Interviewer: A tryptophan sits on a strand at this site, next to a helix rich in charged residues. The target is a RelE/ParE family toxin from Desulfovibrionaceae, and the binder is a nanobody.

Target sequence: MKILYWVGDAKENLREFRGTVQDEAGTTLRKIQYGQTPVSACPLNNLAKGVTGVYELKIDHDKETYRVVYVAKLAKGVYVLHAFLKKSKSGIGIPPKDKDIILRRYKMARQHDGA

Starting nanobody: QVQLVESGGGVVQAGGSLRLSCAASGSNISIKYAAWYRQAPGNVRRLVAAINTRKGKINYEDSVRGRFTISRDNAENTVSLQMNSLKPEDTAIYYCNVDVLLPETGIIVESWGQGTQVTVSS

Structure prediction before any mutation:
């Protein structure tokens, strides 16, 4: 079972979500720690050149969609980079401010991992 | 790695007080979130109190509000739960849960204590 790491305030952000969303995120992250790729996980291929292995979990609750972004291919474990609520159901892609957070924290995860 | 040492549990008469303590061991660490959970026999582990250092927000389970106080000592990396006006229904194993920042890396690691028994007799 891989170790779960949280980068920056990613865990604090997740804790502000509804309890049922927190429970689903925790259960799904545990499956990822066991090496699974959950059905709710989608790869994020367009973040930046050279950035690979980044996925987002989509967790729907009522009319809200919560996102949990992680990388699992690193040697030390699974790194959760960001957690946020996407306000629009019809929006495309990651909002620019959230993309910036993900990219910075990807670098922090790689540095911690030694990659 | 972060290890937690819980202390302060024991047996006390109803109406009495206990102070639980949870010390995080490890060099160059900072507690960013701390909580106490409890588990009575045959029940699920439930949140009792939590302190979130980013927002300074403290939450209590309704049944302990006004009787229990969670506090954090940054200098000692210690989290405490002052439990006053104890009732038999407070009897449970109490667990400390912390999120610890490793400042040089920006990484948070979660840790749990081993549990400490609190027994309130009438």
């Amino acid at each position: 079972m891989k170790i779960l790491y949280w980068v920056g305030d990613a865990k604090e952000n997740l804790r502000e979500f509804r309890g049922t969303v927190q429970d689903e995120a925790g259960t799904t992250l545990r499956k990822i720690q066991y090496g699974q790729t959950p059905v709710s996980a989608c790869p994020l291929n367009n973040l930046a050149k050279g950035v690979t292995g980044v996925y987002e979990l989509k967790i729907d609750h009522d009319k809200e969609t919560y996102r949990v972004v992680y990388v699992a291919k690193l040697a030390k474990g699974v790194y959760v980079l960001h957690a946020f609520l996407k306000k629009s159901k019809s929006g495309i892609g990651i909002p620019p401010k959230d993309k910036d957070i993900i990219l910075r924290r990807y670098k922090m995860a790689r540095q911690h991992d030694g990659a | 790695q972060v290890q937690l040492v819980e202390s302060g549990g024991g047996v006390v008469q109803a109406g009495g007080s206990l102070r639980l303590s949870c010390a995080a061991s490890g060099s160059n660490i900072s507690i960013k979130y701390a909580a106490w959970y409890r588990q009575a026999p045959g029940n699920v582990r439930r949140l009792v109190a939590a302190i979130n250092t980013r927002k300074g927000k403290i939450n209590y389970e309704d049944s302990v509000r006004g009787r229990f106080t969670i506090s954090r000592d940054n200098a000692e990396n210690t989290v405490s739960l002052q439990m006053n006006s104890l009732k038999p229904e407070d009897t449970a194993i109490y667990y400390c849960n912390v999120d610890v920042l490793l400042p040089e890396t920006g990484i948070i690691v979660e840790s749990w204590g081993q549990g400490t028994q609190v027994t309130v007799s009438s």

How do they meet?

Designer: The binder's CDR3 runs along that tryptophan, Trp6, while CDR1 and CDR2 face the target's Glu12, Arg15 and Glu16. Numbering is sequential along each chain, not by an antibody scheme. All structures here are computed, so every binding effect is a prediction, not a measurement.

Interviewer: Is there any binding benefit from G106N, in CDR3?

Designer: Yes, a predicted benefit, and it carries forward. Asn106 keeps glycine's backbone hydrogen bond to the target's Gly8. The pose shifts: the binder's Leu102 now meets the target's Tyr5 and His112, while its Thr105 leaves His112. The gain may come from this resettling of the loop.

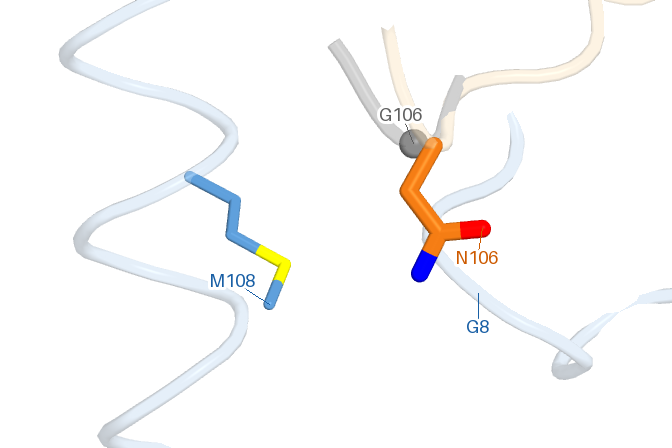
G106N near the target's Gly8 and Met108, with the old side chain gray, the new one orange and target residues blue. Dashes in these pictures mark polar contacts in a single prediction; a bond that most other predictions lack is treated as absent in the text.

Interviewer: Is Y33Q, in CDR1, a gain-of-affinity mutation?

Designer: Yes, predicted affinity improves, and it is kept. Tyrosine only rests against the target's Arg15, whereas glutamine also hydrogen-bonds to it. The binder's Asp99 loses its salt bridge to Arg15, but its framework gains contacts with Arg15 and Asp23. A slimmer polar side chain probably suits this charged surface.

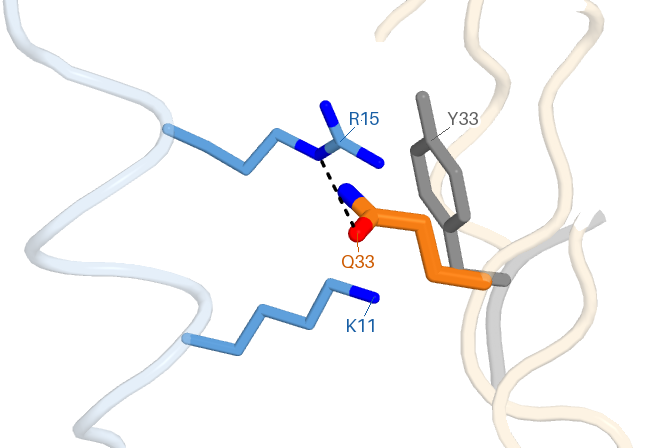
Y33Q beside the target's Lys11 and Arg15.

Interviewer: Which direction does binding move with I107A and V109P together, in CDR3?

Designer: Sharply downward in the prediction, so both are dropped. Ile107 lies against the target's Tyr5, Val7 and His112, and Val109 against Tyr5, but the variant has no reliable pose. Alanine removes hydrophobic bulk and proline can disrupt strand pairing, so either could be responsible.

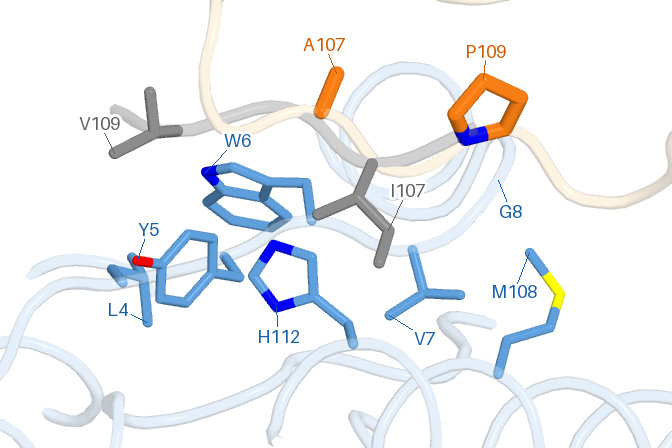
I107A and V109P with the target's Tyr5, Val7 and His112.

Interviewer: Should N52E, in CDR2, with V109A be considered a gain-of-binding variant?

Designer: Yes, it gains predicted binding and becomes the best design so far. Asn52 only grazes the target's Glu12, and Glu52 makes no consistent contact in this model. Ala109 still touches the target's Tyr5, as valine does. A few contacts elsewhere disappear, so the contacts don't explain the gain, and neither mutation can be credited alone.

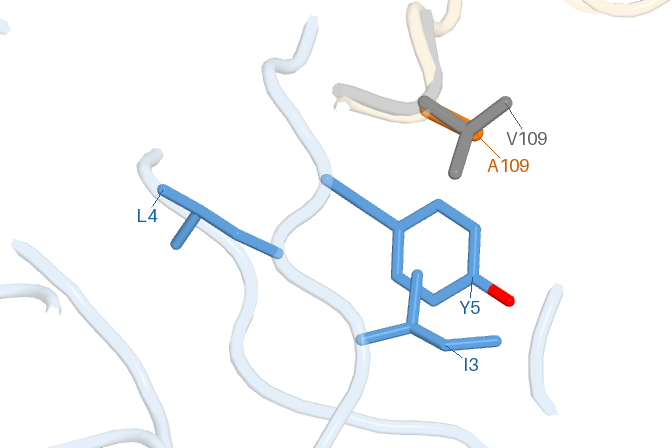
V109A beside the target's Ile3, Leu4 and Tyr5.

Interviewer: How would you classify binding with D99G, in CDR3: increased, decreased or unchanged?

Designer: Increased, as modelled, and it carries forward. Asp99 forms a salt bridge with the target's Lys11, which glycine gives up. The binder's Gln33 now lies against Lys11 and hydrogen-bonds to the target's Glu12, though its Lys32 loses a bridge to Glu12. Removing the aspartate may let neighboring residues settle more comfortably.

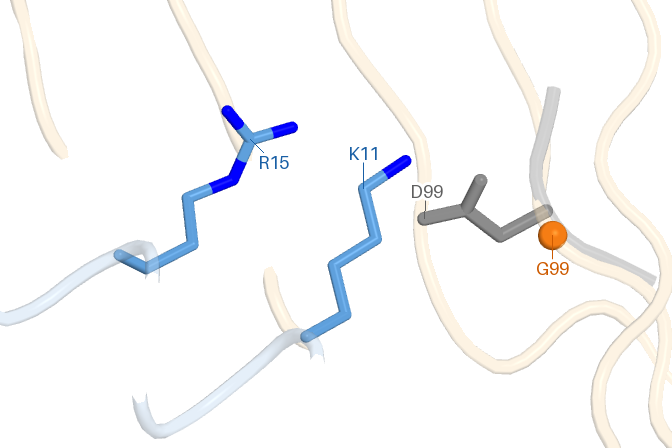
D99G near the target's Lys11 and Arg15.

Interviewer: Does I108T, in CDR3, bring any binding benefit?

Designer: No predicted benefit and no real harm, so Ile108 stays. Both residues hydrogen-bond to the target's Trp6 backbone to backbone. That bond needs no particular side chain, which may explain the tolerance, and both are beta-branched residues that suit strands.

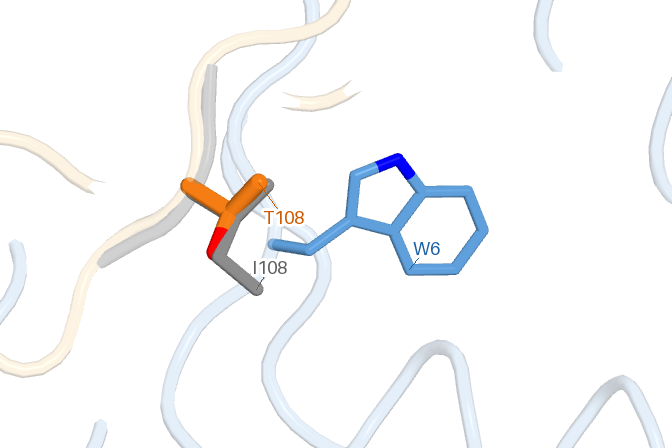
I108T beside the target's Trp6.

Interviewer: Does A109I, in CDR3, count as a gain-of-affinity mutation?

Designer: No, it greatly reduces predicted affinity, and Ala109 stays. Isoleucine keeps the contact with the target's Tyr5 and also reaches its Ile3. Added contact doesn't explain a loss. Since valine and alanine are both accommodated, I suspect isoleucine is too bulky here.

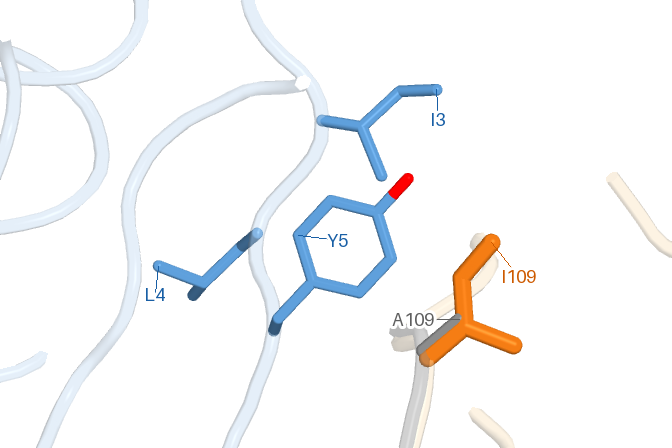
A109I with the target's Ile3, Leu4 and Tyr5.

Interviewer: Which way does binding go with A35D in CDR1 plus E110I in CDR3?

Designer: Steeply downward, as computed, and neither is kept. Ala35 only brushes the target's Arg15. Glu110, however, pairs with the backbone of the target's Leu4, hydrogen-bonds to its Trp6 and forms a salt bridge with its Lys11. The variant yields no trustworthy pose. Isoleucine cannot make those polar side-chain contacts, a plausible cause, although Asp35 may contribute.

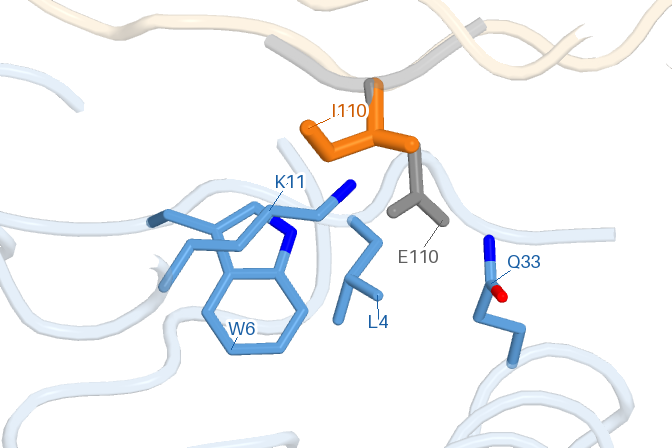
E110I laid onto the earlier design's pose, with the target's Leu4, Trp6 and Lys11.

Interviewer: Should E110R alone be considered a gain-of-binding variant?

Designer: No, it loses predicted binding heavily and is discarded. Again the binder finds no convincing placement. Arginine puts a positive charge where glutamate pairs with the target's Lys11. With both replacements faring badly, the acidic side chain looks like an anchor.

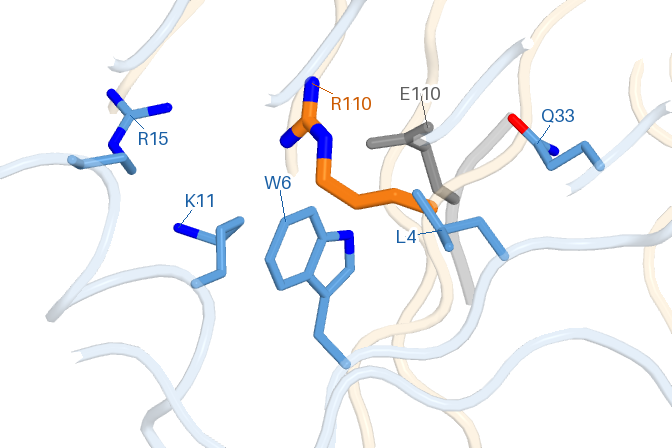
E110R near the target's Trp6, Lys11 and Arg15.

Interviewer: Is binding increased, decreased or unchanged with Q33R, in CDR1?

Designer: Decreased in the prediction, so Gln33 stays. Arginine still touches the target's Lys11 and turns the hydrogen bond with Glu12 into a salt bridge. But the binder's Asn97 loses its bond to Lys11, and its Leu47 loses one to the target's Asp23. A long, positive side chain may be awkward so close to Lys11 and Arg15.

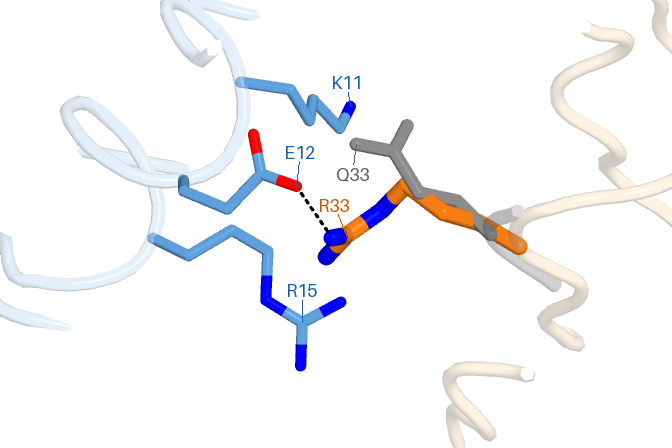
Q33R among the target's Lys11, Glu12 and Arg15.

Interviewer: Is there a binding benefit from I107S, in CDR3?

Designer: None. It's a large predicted liability, and Ile107 stays. Isoleucine nestles among the target's Tyr5, Val7 and His112, whereas the serine variant has no dependable pose. A small polar side chain probably leaves this largely hydrophobic patch unfilled.

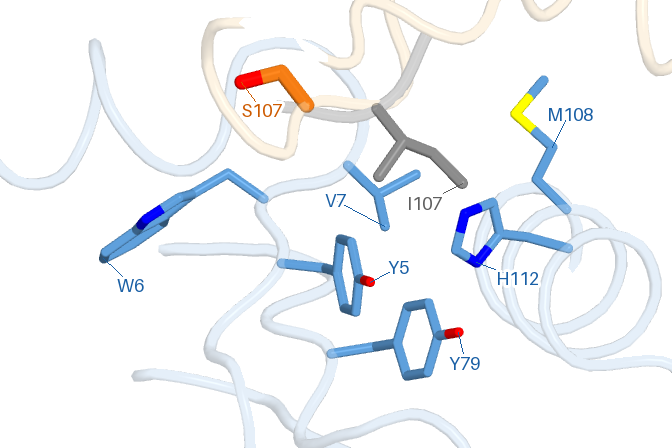
I107S with the target's Tyr5, Val7 and His112.

Interviewer: Is E52Y with N106G a gain-of-affinity combination?

Designer: No, it reduces predicted affinity, and both are dropped. In the best design so far, Glu52 forms a salt bridge with the target's Arg15, despite sitting near its Glu12. Tyrosine instead leans on Arg15 and hydrogen-bonds to its backbone. Gly106 keeps the bond to the target's Gly8 but loses the contact Asn106 now has with its Met108. That reverses an earlier gain, though Tyr52 may share the blame.

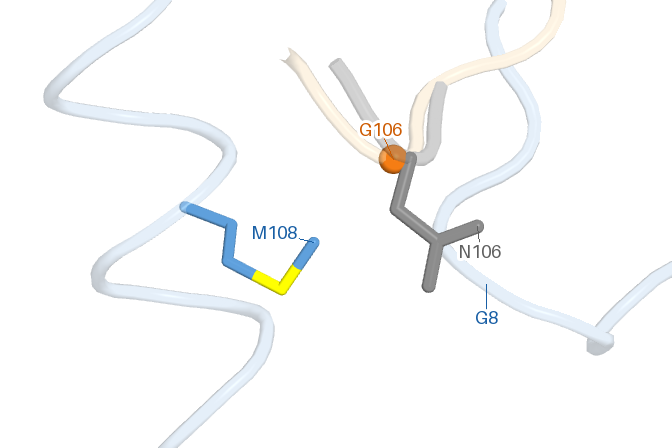
N106G beside the target's Gly8 and Met108.

Interviewer: In which direction do N106Q and I107V move binding?

Designer: Downward, by the prediction, so neither carries forward. Gln106 preserves asparagine's contacts with the target's Gly8 and Met108. Val107 still touches the target's Tyr5 and His112 but no longer reaches its Val7. A slightly underfilled patch is a reasonable guess, but the pair doesn't isolate it.

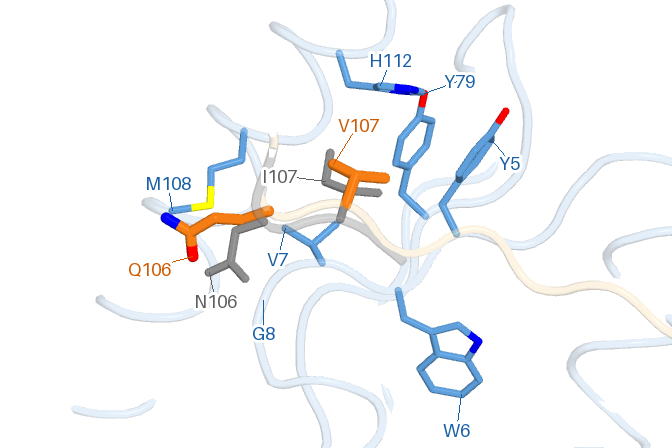
N106Q and I107V with the target's Tyr5, Val7, Gly8, Met108 and His112.

Interviewer: Should A35E, in CDR1, be considered a gain-of-binding variant?

Designer: No, predicted binding is about neutral, and Ala35 stays. Where alanine hardly reaches the target's Arg15, glutamate forms salt bridges with both Arg15 and Lys11. Meanwhile the binder's Glu52 loses its own bridge to Arg15, so the acids may simply compete for a partner.

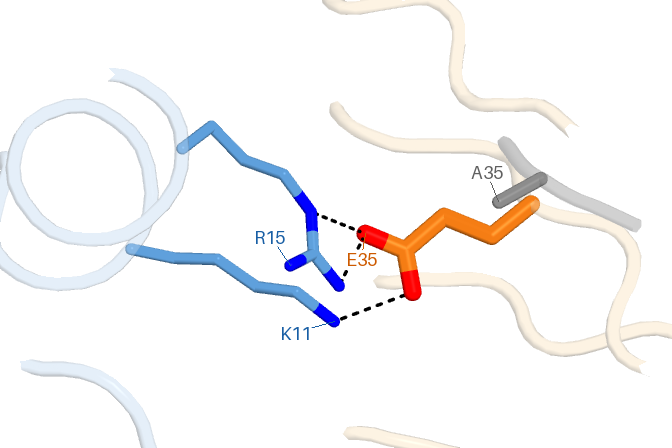
A35E near the target's Lys11 and Arg15.

Interviewer: How would you classify the effect of I107F on binding?

Designer: Greatly decreased, as modelled, so Ile107 stays. Phenylalanine keeps the target's Val7 and His112 and reaches its Tyr79, Met108 and Ala109, but loses its Tyr5. The binder's Asn106 also loses its backbone bond to the target's Gly8. The ring seems to push the loop out of place, suggesting that fit matters as well as hydrophobicity.

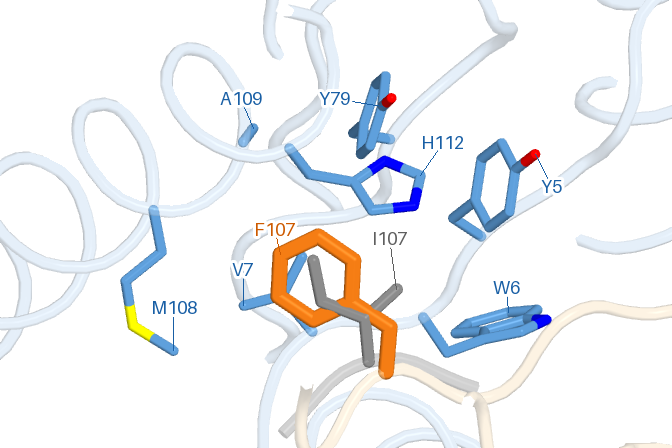
I107F with the target's Tyr5, Val7, Tyr79, Met108 and His112.

Interviewer: Any binding benefit from L102G, in CDR3?

Designer: None. It's a predicted liability, and Leu102 stays. Leucine covers the target's Tyr5 and His112, while glycine makes no lasting contact. The binder's Glu104 moves against His112, but its Asn106 leaves the target's Met108. Lost hydrophobic cover and a looser loop could both contribute.

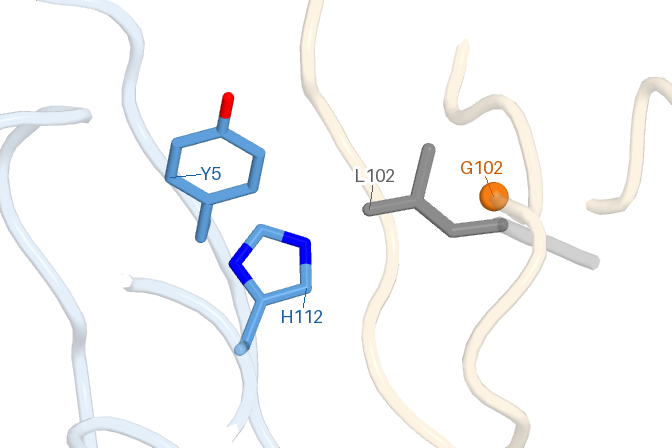
L102G near the target's Tyr5 and His112.

Interviewer: Which design is best overall?

Designer: The one carrying Y33Q, N52E, D99G, G106N and V109A. It is predicted to bind far better than the start, with a confidently modelled interface.

Final sequence: QVQLVESGGGVVQAGGSLRLSCAASGSNISIKQAAWYRQAPGNVRRLVAAIETRKGKINYEDSVRGRFTISRDNAENTVSLQMNSLKPEDTAIYYCNVGVLLPETNIIAESWGQGTQVTVSS

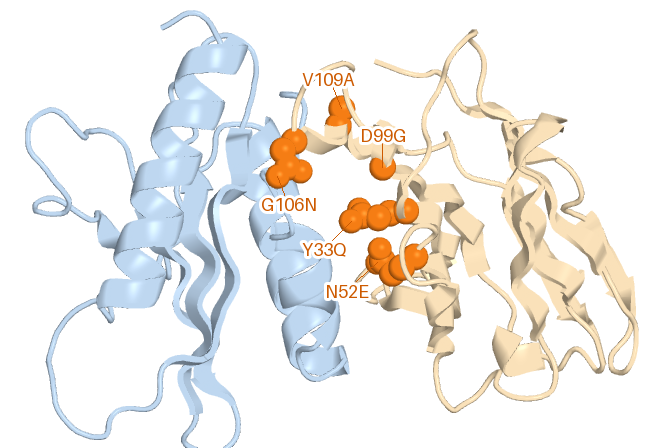
The whole final complex, with the target pale blue, the binder pale orange and side chains that differ from the start as orange spheres.

Interviewer: What does this target want from a binder?

Designer: The predictions favor a CDR3 whose backbone pairs with the target's Leu4, Trp6 and Gly8. On the binder, they favor isoleucine at 107 and leucine at 102 to cover the patch around the target's Tyr5 and His112, and glutamate at 110 for the target's Trp6 and Lys11. Asparagine suits binder position 106, a small side chain suits 109, and 108 accepts isoleucine or threonine.

Facing the charged helix, they favor neutral, polar glutamine at binder position 33 and glycine over aspartate at 99. The binder's Glu52 pairs with the target's Arg15, though its own contribution is never isolated.

They disfavor a small polar or aromatic residue at binder position 107, isoleucine at 109, glycine at 102 and arginine at 33 or 110. An added salt bridge offers no predicted gain here when it displaces existing contacts.